A serine sits at the heart of this site on the Lin1761 protein, near the start of a helix, with a hydroxyl to offer and hydrophobic isoleucines close by. The binder facing it is a 116-residue nanobody (VHH).

Target sequence: MKNNNLSDARKEKGLTQQELAEKLQVRKSTVSNWETGYSSPGISTAIQTAIILDKDVSFLFGNKVQETHTRVRD

Starting nanobody: QLQLVESGGGLVQAGGSLRLSCTASGSVLSMGWFRQGPGKEREFVAYIFKSTGPTYYADSVKGRFTISRDNAKNTLYLQMNSLKSEDTAVYYCAAALDRYGNHVVWGKGTRVTVSS

This is the structural model for those sequences.
Amino acid sequence: MKNNNLSDARKEKGLTQQELAEKLQVRKSTVSNWETGYSSPGISTAIQTAIILDKDVSFLFGNKVQETHTRVRD
Amino acid sequence: QLQLVESGGGLVQAGGSLRLSCTASGSVLSMGWFRQGPGKEREFVAYIFKSTGPTYYADSVKGRFTISRDNAKNTLYLQMNSLKSEDTAVYYCAAALDRYGNHVVWGKGTRVTVSS
């Protein structure tokens, strides 16, 4: 499922996928995959994205941030 | 293996304050607090990337909670003021071992109960 909240927030800040990826030090394809719903960011990257886009992390990533947290080694 | 030990939880009256601590047994890149209330999913509370910031807070705690970190003591803090019954939860310390947060270690949690 596409992540329209992420893509809309990014465009609202006037950032291309490449520009956001550069700020996060990830590949452009990683940002693209988040926006298409193919993958989700890890906790630190999700929070950094929320800071850059001035949005709540749950607004941008919802349950996907929580699911990523529960799948990490424990 | 890296371990995180929380302390400072307890019973407190609404409007009161409490300070949580979390000591890491080794080097970590970034740290944060999450909580799980009764019958709820674990939710984000606050995160800090370096000892001087940047920091980030859930909207529900902004202005009431302050996260800080003492790298010399390898310790994370959460100062919780103006506590509400909604803040009742088990509070978990989390630390990221890589800069992306794909490898995260969790503490066992410390219970905070806010009585009305």

Every structure here is computed, and every verdict on binding comes from assessing those models, with nothing measured. Numbering runs sequentially along each chain rather than by an antibody scheme, and residues belong to the nanobody unless marked as the target's.

That serine is target S44, and in the starting model both S30 and Y47 hydrogen-bond to it. F34, F44, Y47, F49, Y56 and V104 cover a hydrophobic surface that includes target I43, I47 and V57. Residues 100 to 102 run along the backbone of target G42 to T45.

## Step 1: Position 103

Q: Is H to D at position 103 a neutral change as far as binding goes?

A: No, it is predicted to be highly beneficial, and the variant becomes the current lead. H103 has no steady target contact, and D103 only grazes target H69. A negative charge may suit the arginine-containing tail of the target, though so light a contact hardly explains the gain.

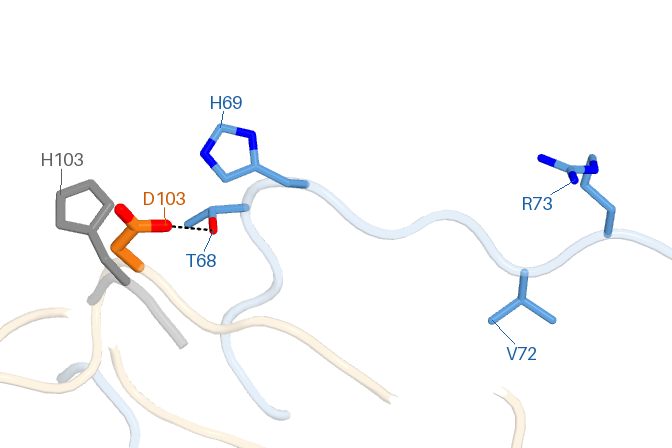
H to D at position 103, with the old side chain in gray, the new one in orange, and target T68, H69, V72 and R73 in blue. Only one of the repeated predictions is pictured each time, with dashes for its possible hydrogen bonds; the description keeps to bonds found in a majority of the models.

## Step 2: Positions 30 and 102

Q: Assume S to K at position 30 and N to D at position 102 are introduced. Is binding predicted to drop?

A: Yes, sharply. In the current lead, S30 hydrogen-bonds to target S44 and N102 to the backbone of target G42. The double mutant cannot be placed reliably on the target. Lysine may be too long for serine's job, but this pair alone cannot show which mutation is responsible.

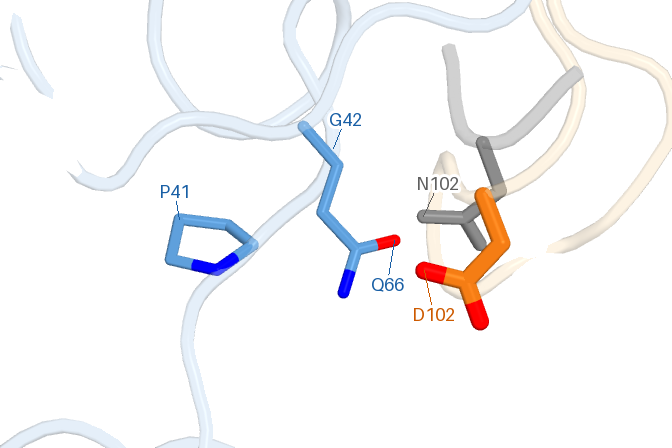
N to D at position 102, with target P41, G42 and Q66.

## Step 3: Positions 56 and 100

Q: Can Y to M at position 56, with Y to R at position 100, be regarded as beneficial?

A: No, the pair is predicted to be detrimental. Y56 rests against target I47, A50, I51 and V57 and hydrogen-bonds to the backbone of target K55 and V57. Methionine, with neither ring nor hydroxyl, holds only target I47 and I51.

R100 keeps the main-chain pairing with target S44 and T45, but loses tyrosine's contacts with target Q25 and V26. Either set of losses could account for the decline.

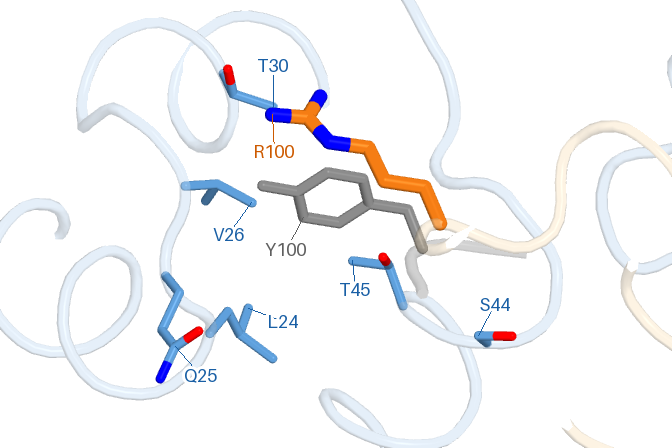
Y to R at position 100, with target L24, Q25, V26, S44 and T45.

## Step 4: Position 102

Q: What happens to binding with N to D at position 102 alone?

A: Predicted binding stays about level, and the current lead is kept. D102 hydrogen-bonds to the backbone of target G42 as asparagine does, although D59 no longer leans on target D56. This points to the lysine at position 30, alone or in combination, as the trouble in step 2.

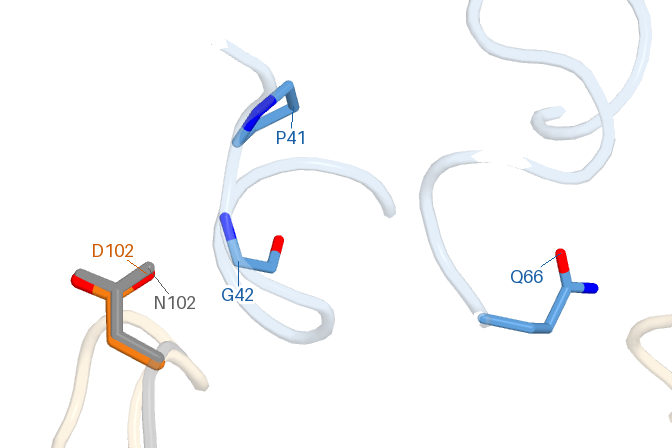
N to D at position 102, beside target P41, G42 and Q66.

## Step 5: Position 49

Q: Does the variant with F to W at position 49 outperform the current lead?

A: No, it is predicted to bind far worse. F49 sits against target S44, I47 and Q48, whereas the tryptophan variant finds no dependable binding arrangement. The space along this helix probably fits a single ring better than a bulky indole.

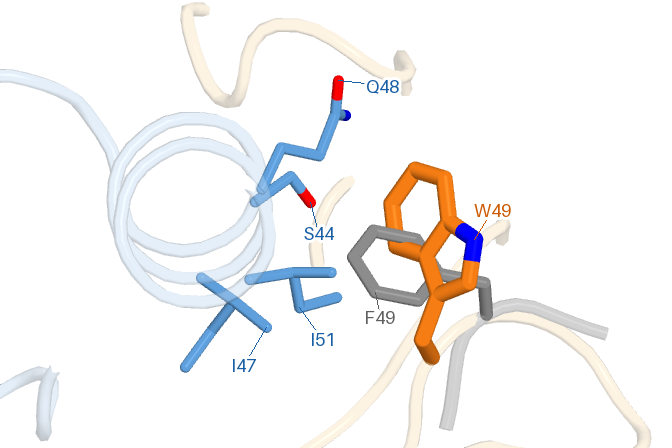
F to W at position 49, with target S44, I47, Q48 and I51.

## Step 6: Position 101

Q: Is G to S at position 101 neutral for binding?

A: No, it is computed to be very damaging. G101 makes a main-chain hydrogen bond with target I43, and with serine the model of the complex becomes uncertain. Where two backbones come this close, there may be no room for a side chain, or the loop may need a bend that glycine makes most easily.

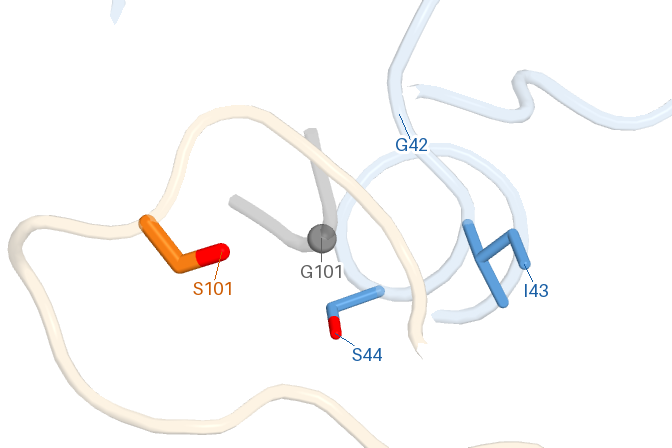
G to S at position 101, laid onto the earlier design's pose, with target G42, I43 and S44.

## Step 7: Position 104

Q: Suppose V to I at position 104 goes in. Is binding predicted to drop?

A: Yes, and by a lot. V104 nestles against target I43, while the isoleucine variant has no convincing placement. Both side chains are hydrophobic and beta-branched, so the extra carbon is the likely problem, suggesting a tight fit.

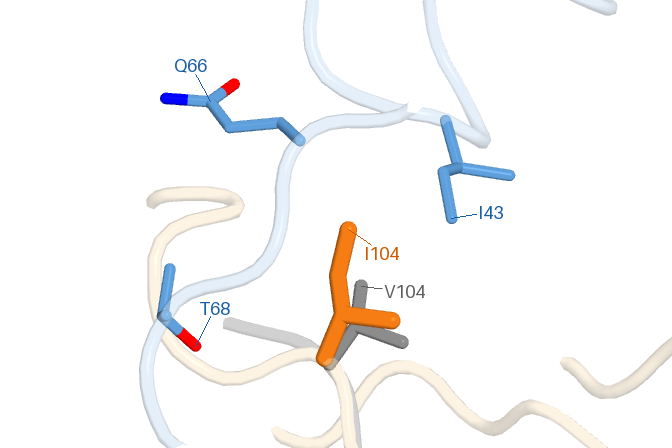
V to I at position 104, laid onto the earlier design's pose, with target I43, Q66 and T68.

## Step 8: Positions 99 and 102

Q: Can R to Y at position 99, with N to A at position 102, be counted as helpful for engaging the target?

A: No, predicted binding is far weaker. R99 lies against target Q25 and hydrogen-bonds to its side chain and backbone, while N102 bonds to target G42. With both polar side chains replaced, the model offers no trustworthy complex, and the blame cannot be divided between them.

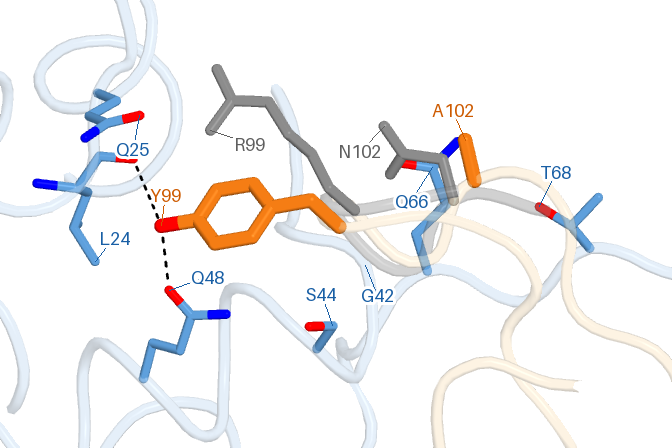
R to Y at position 99 and N to A at position 102, with target L24, Q25, G42 and S44.

## Step 9: Positions 30 and 51

Q: What happens to binding with S to D at position 30 and S to L at position 51?

A: Predicted binding increases, and both mutations join D103 in the current lead. D30 keeps the hydrogen bond to target S44, and its carboxylate may be a better acceptor than serine's hydroxyl. Position 51 has no steady target contact before or after.

Elsewhere, Y47 gains packing against target S44, F49 against target I51, and D103 against target R71. D30 is the more obvious contributor, but an indirect effect of L51 remains possible.

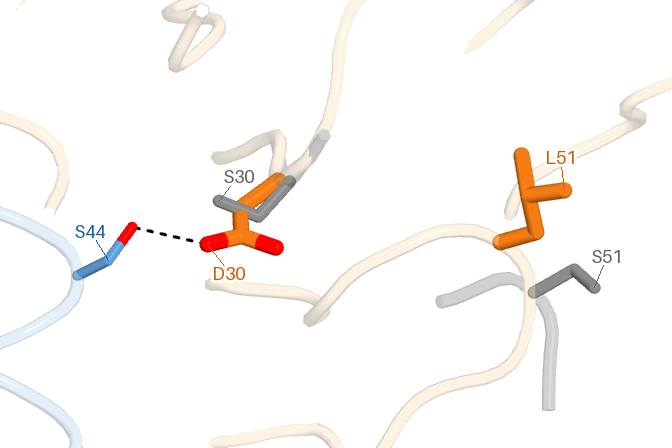
S to D at position 30 and S to L at position 51, with target S44.

## Step 10: Positions 96 and 97

Q: Does a variant with A to G at position 96 and L to V at position 97 beat the current lead?

A: No, its computed binding falls far short, and its position on the target is unresolved. A96 only brushes target S44 and L97 makes no steady contact, so direct contacts do not explain this. A more flexible glycine or a beta-branched valine might disturb the loop that presents residues 99 to 104.

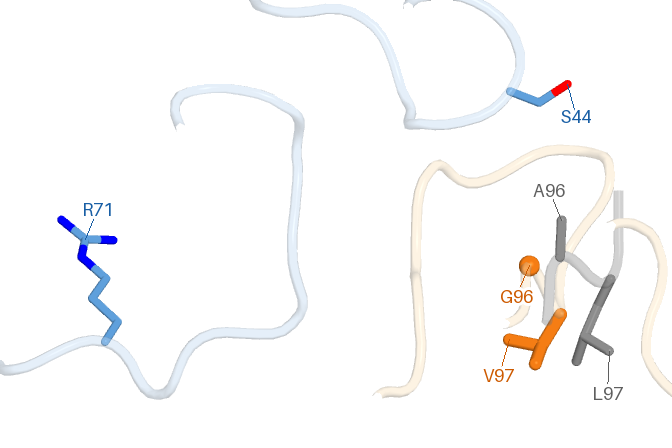
A to G at position 96 and L to V at position 97, with target S44 and R71.

## Step 11: Positions 28 and 54

Q: Are V to T at position 28 and P to I at position 54, taken together, neutral for binding?

A: No, they are predicted to be beneficial, and both are carried forward. Position 28 makes no steady target contact either way. I54 lightly touches target I51, where proline had no lasting contact, while F49 loses target I51 and W106 loses its hydrogen bond and packing with target T70. These shifts do not clearly explain the gain, though replacing proline may relax the local backbone.

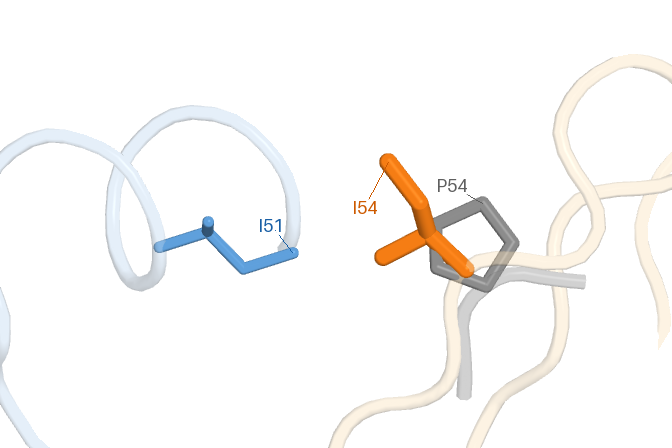
P to I at position 54, with target I51.

## Step 12: Position 102

Q: Assume N to D at position 102 is made in this updated lead. Is binding predicted to drop?

A: No, it is predicted to stay roughly level, and N102 is retained. Both residues hydrogen-bond to the backbone of target G42. As in step 4, the added charge seems to matter little.

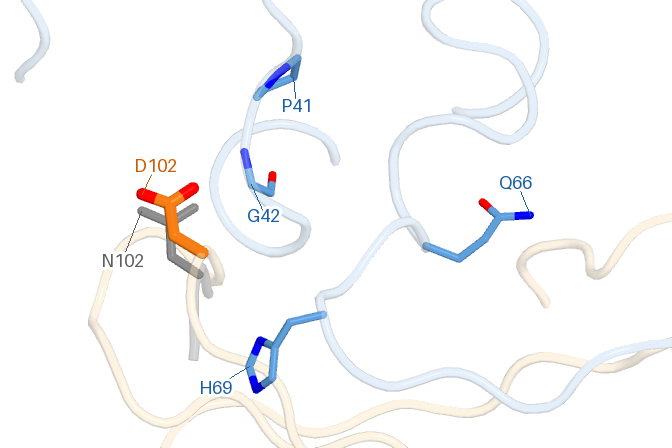
N to D at position 102, with target P41, G42, Q66 and H69.

## Step 13: Position 100

Q: Can Y to F at position 100 be regarded as beneficial?

A: No, it is predicted to make little difference, so Y100 stays. Phenylalanine gives up the hydrogen bond to the backbone of target Q25 and the packing against target V26, but keeps all the main-chain bonds to target S44 and T45. Those bonds appear to matter more than the tyrosine hydroxyl.

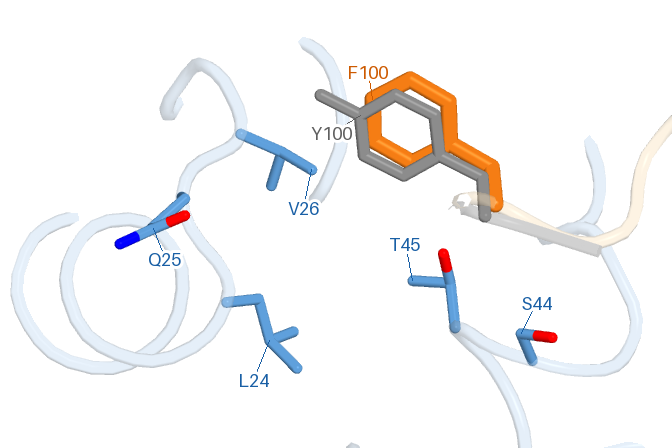
Y to F at position 100, with target L24, Q25, V26, S44 and T45.

## Step 14: Position 102

Q: What does N to T at position 102 do to binding?

A: Predicted binding stays put, as does the current lead. Threonine loses the hydrogen bond to target G42 and merely skims target G42, T68 and H69, while W106 picks up contact with target T70. The bond looks dispensable, or at least easy to compensate for.

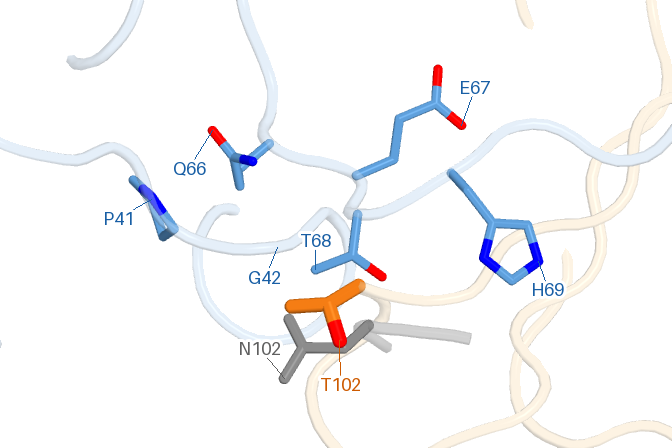
N to T at position 102, with target G42, Q66, T68 and H69.

## Step 15: Positions 47 and 56

Q: Does a variant with Y to I at position 47 and Y to A at position 56 outperform the current lead?

A: No, it is predicted to underperform badly. Y47 covers target I43, S44 and I47 and hydrogen-bonds to that serine, whereas isoleucine reaches only target I47. Alanine at position 56 retains just target I51, losing the rest of the ring's packing and the bonds to the backbone of target K55 and V57.

D59 also loses its backbone bond to target D56, and W106 its contact with target I43. New packing of E41 on target N63 and F49 on target I51 apparently cannot make up the difference.

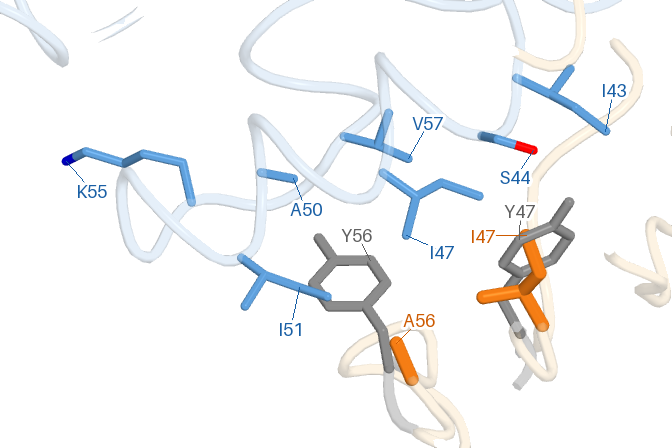
Y to I at position 47 and Y to A at position 56, with target I43, S44, I47, A50, I51, K55 and V57.

## Step 16: Positions 47 and 100

Q: Is Y to H at position 47, combined with Y to T at position 100, a neutral change?

A: No, it is predicted to be strongly detrimental. Histidine keeps only target I47, letting go of target I43 and S44. T100 preserves the main-chain pairing with target S44 and T45 but loses target Q25 and V26.

The losses spread: R99 drops its hydrogen bond to target Q25, and V104 and W106 leave target I43, although E41 gains target N63. Both variants lacking Y47 fare very poorly, which suggests that it matters, but neither changes it alone.

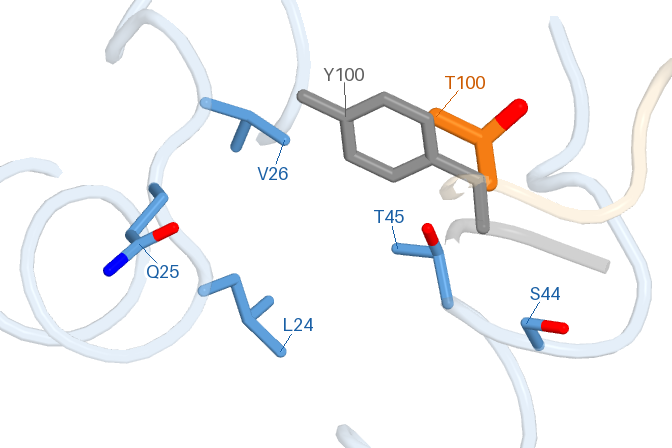
Y to T at position 100, with target L24, Q25, V26, S44 and T45.

## The resulting design

The best design overall is the one from step 11, predicted to bind far better than the start and modelled with a confident interface. It carries V to T at position 28, S to D at position 30, S to L at position 51, P to I at position 54 and H to D at position 103.

Final nanobody: QLQLVESGGGLVQAGGSLRLSCTASGSTLDMGWFRQGPGKEREFVAYIFKLTGITYYADSVKGRFTISRDNAKNTLYLQMNSLKSEDTAVYYCAAALDRYGNDVVWGKGTRVTVSS

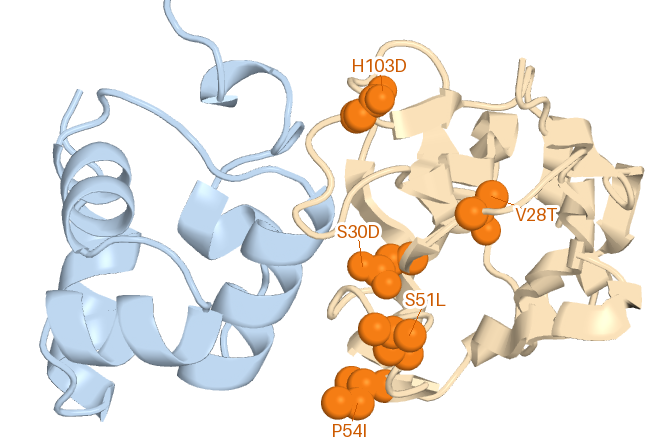
The whole final complex, with the target in pale blue, the binder in pale orange and the side chains that differ from the start as orange spheres.

## What this target wants

The predictions favor an aromatic cover for target I43, I47, I51 and V57, supplied by F34, F44, Y47, F49 and Y56. Tyrosine seems to suit positions 47 and 56 because it both packs and hydrogen-bonds, though the evidence comes from paired mutations. They also favor a short hydrogen-bonding partner for target S44 at position 30, aspartate over histidine at 103, and a loop that pairs with the backbone of target I43 to T45. In that loop, position 100 accepts tyrosine or phenylalanine, and position 102 accepts asparagine, aspartate or threonine.

The models argue most clearly against added bulk at F49, G101 and V104, where even a modest enlargement is very costly. They also advise against lysine at 30, and suggest care with A96, L97 and R99, each changed only as part of a pair that lost heavily.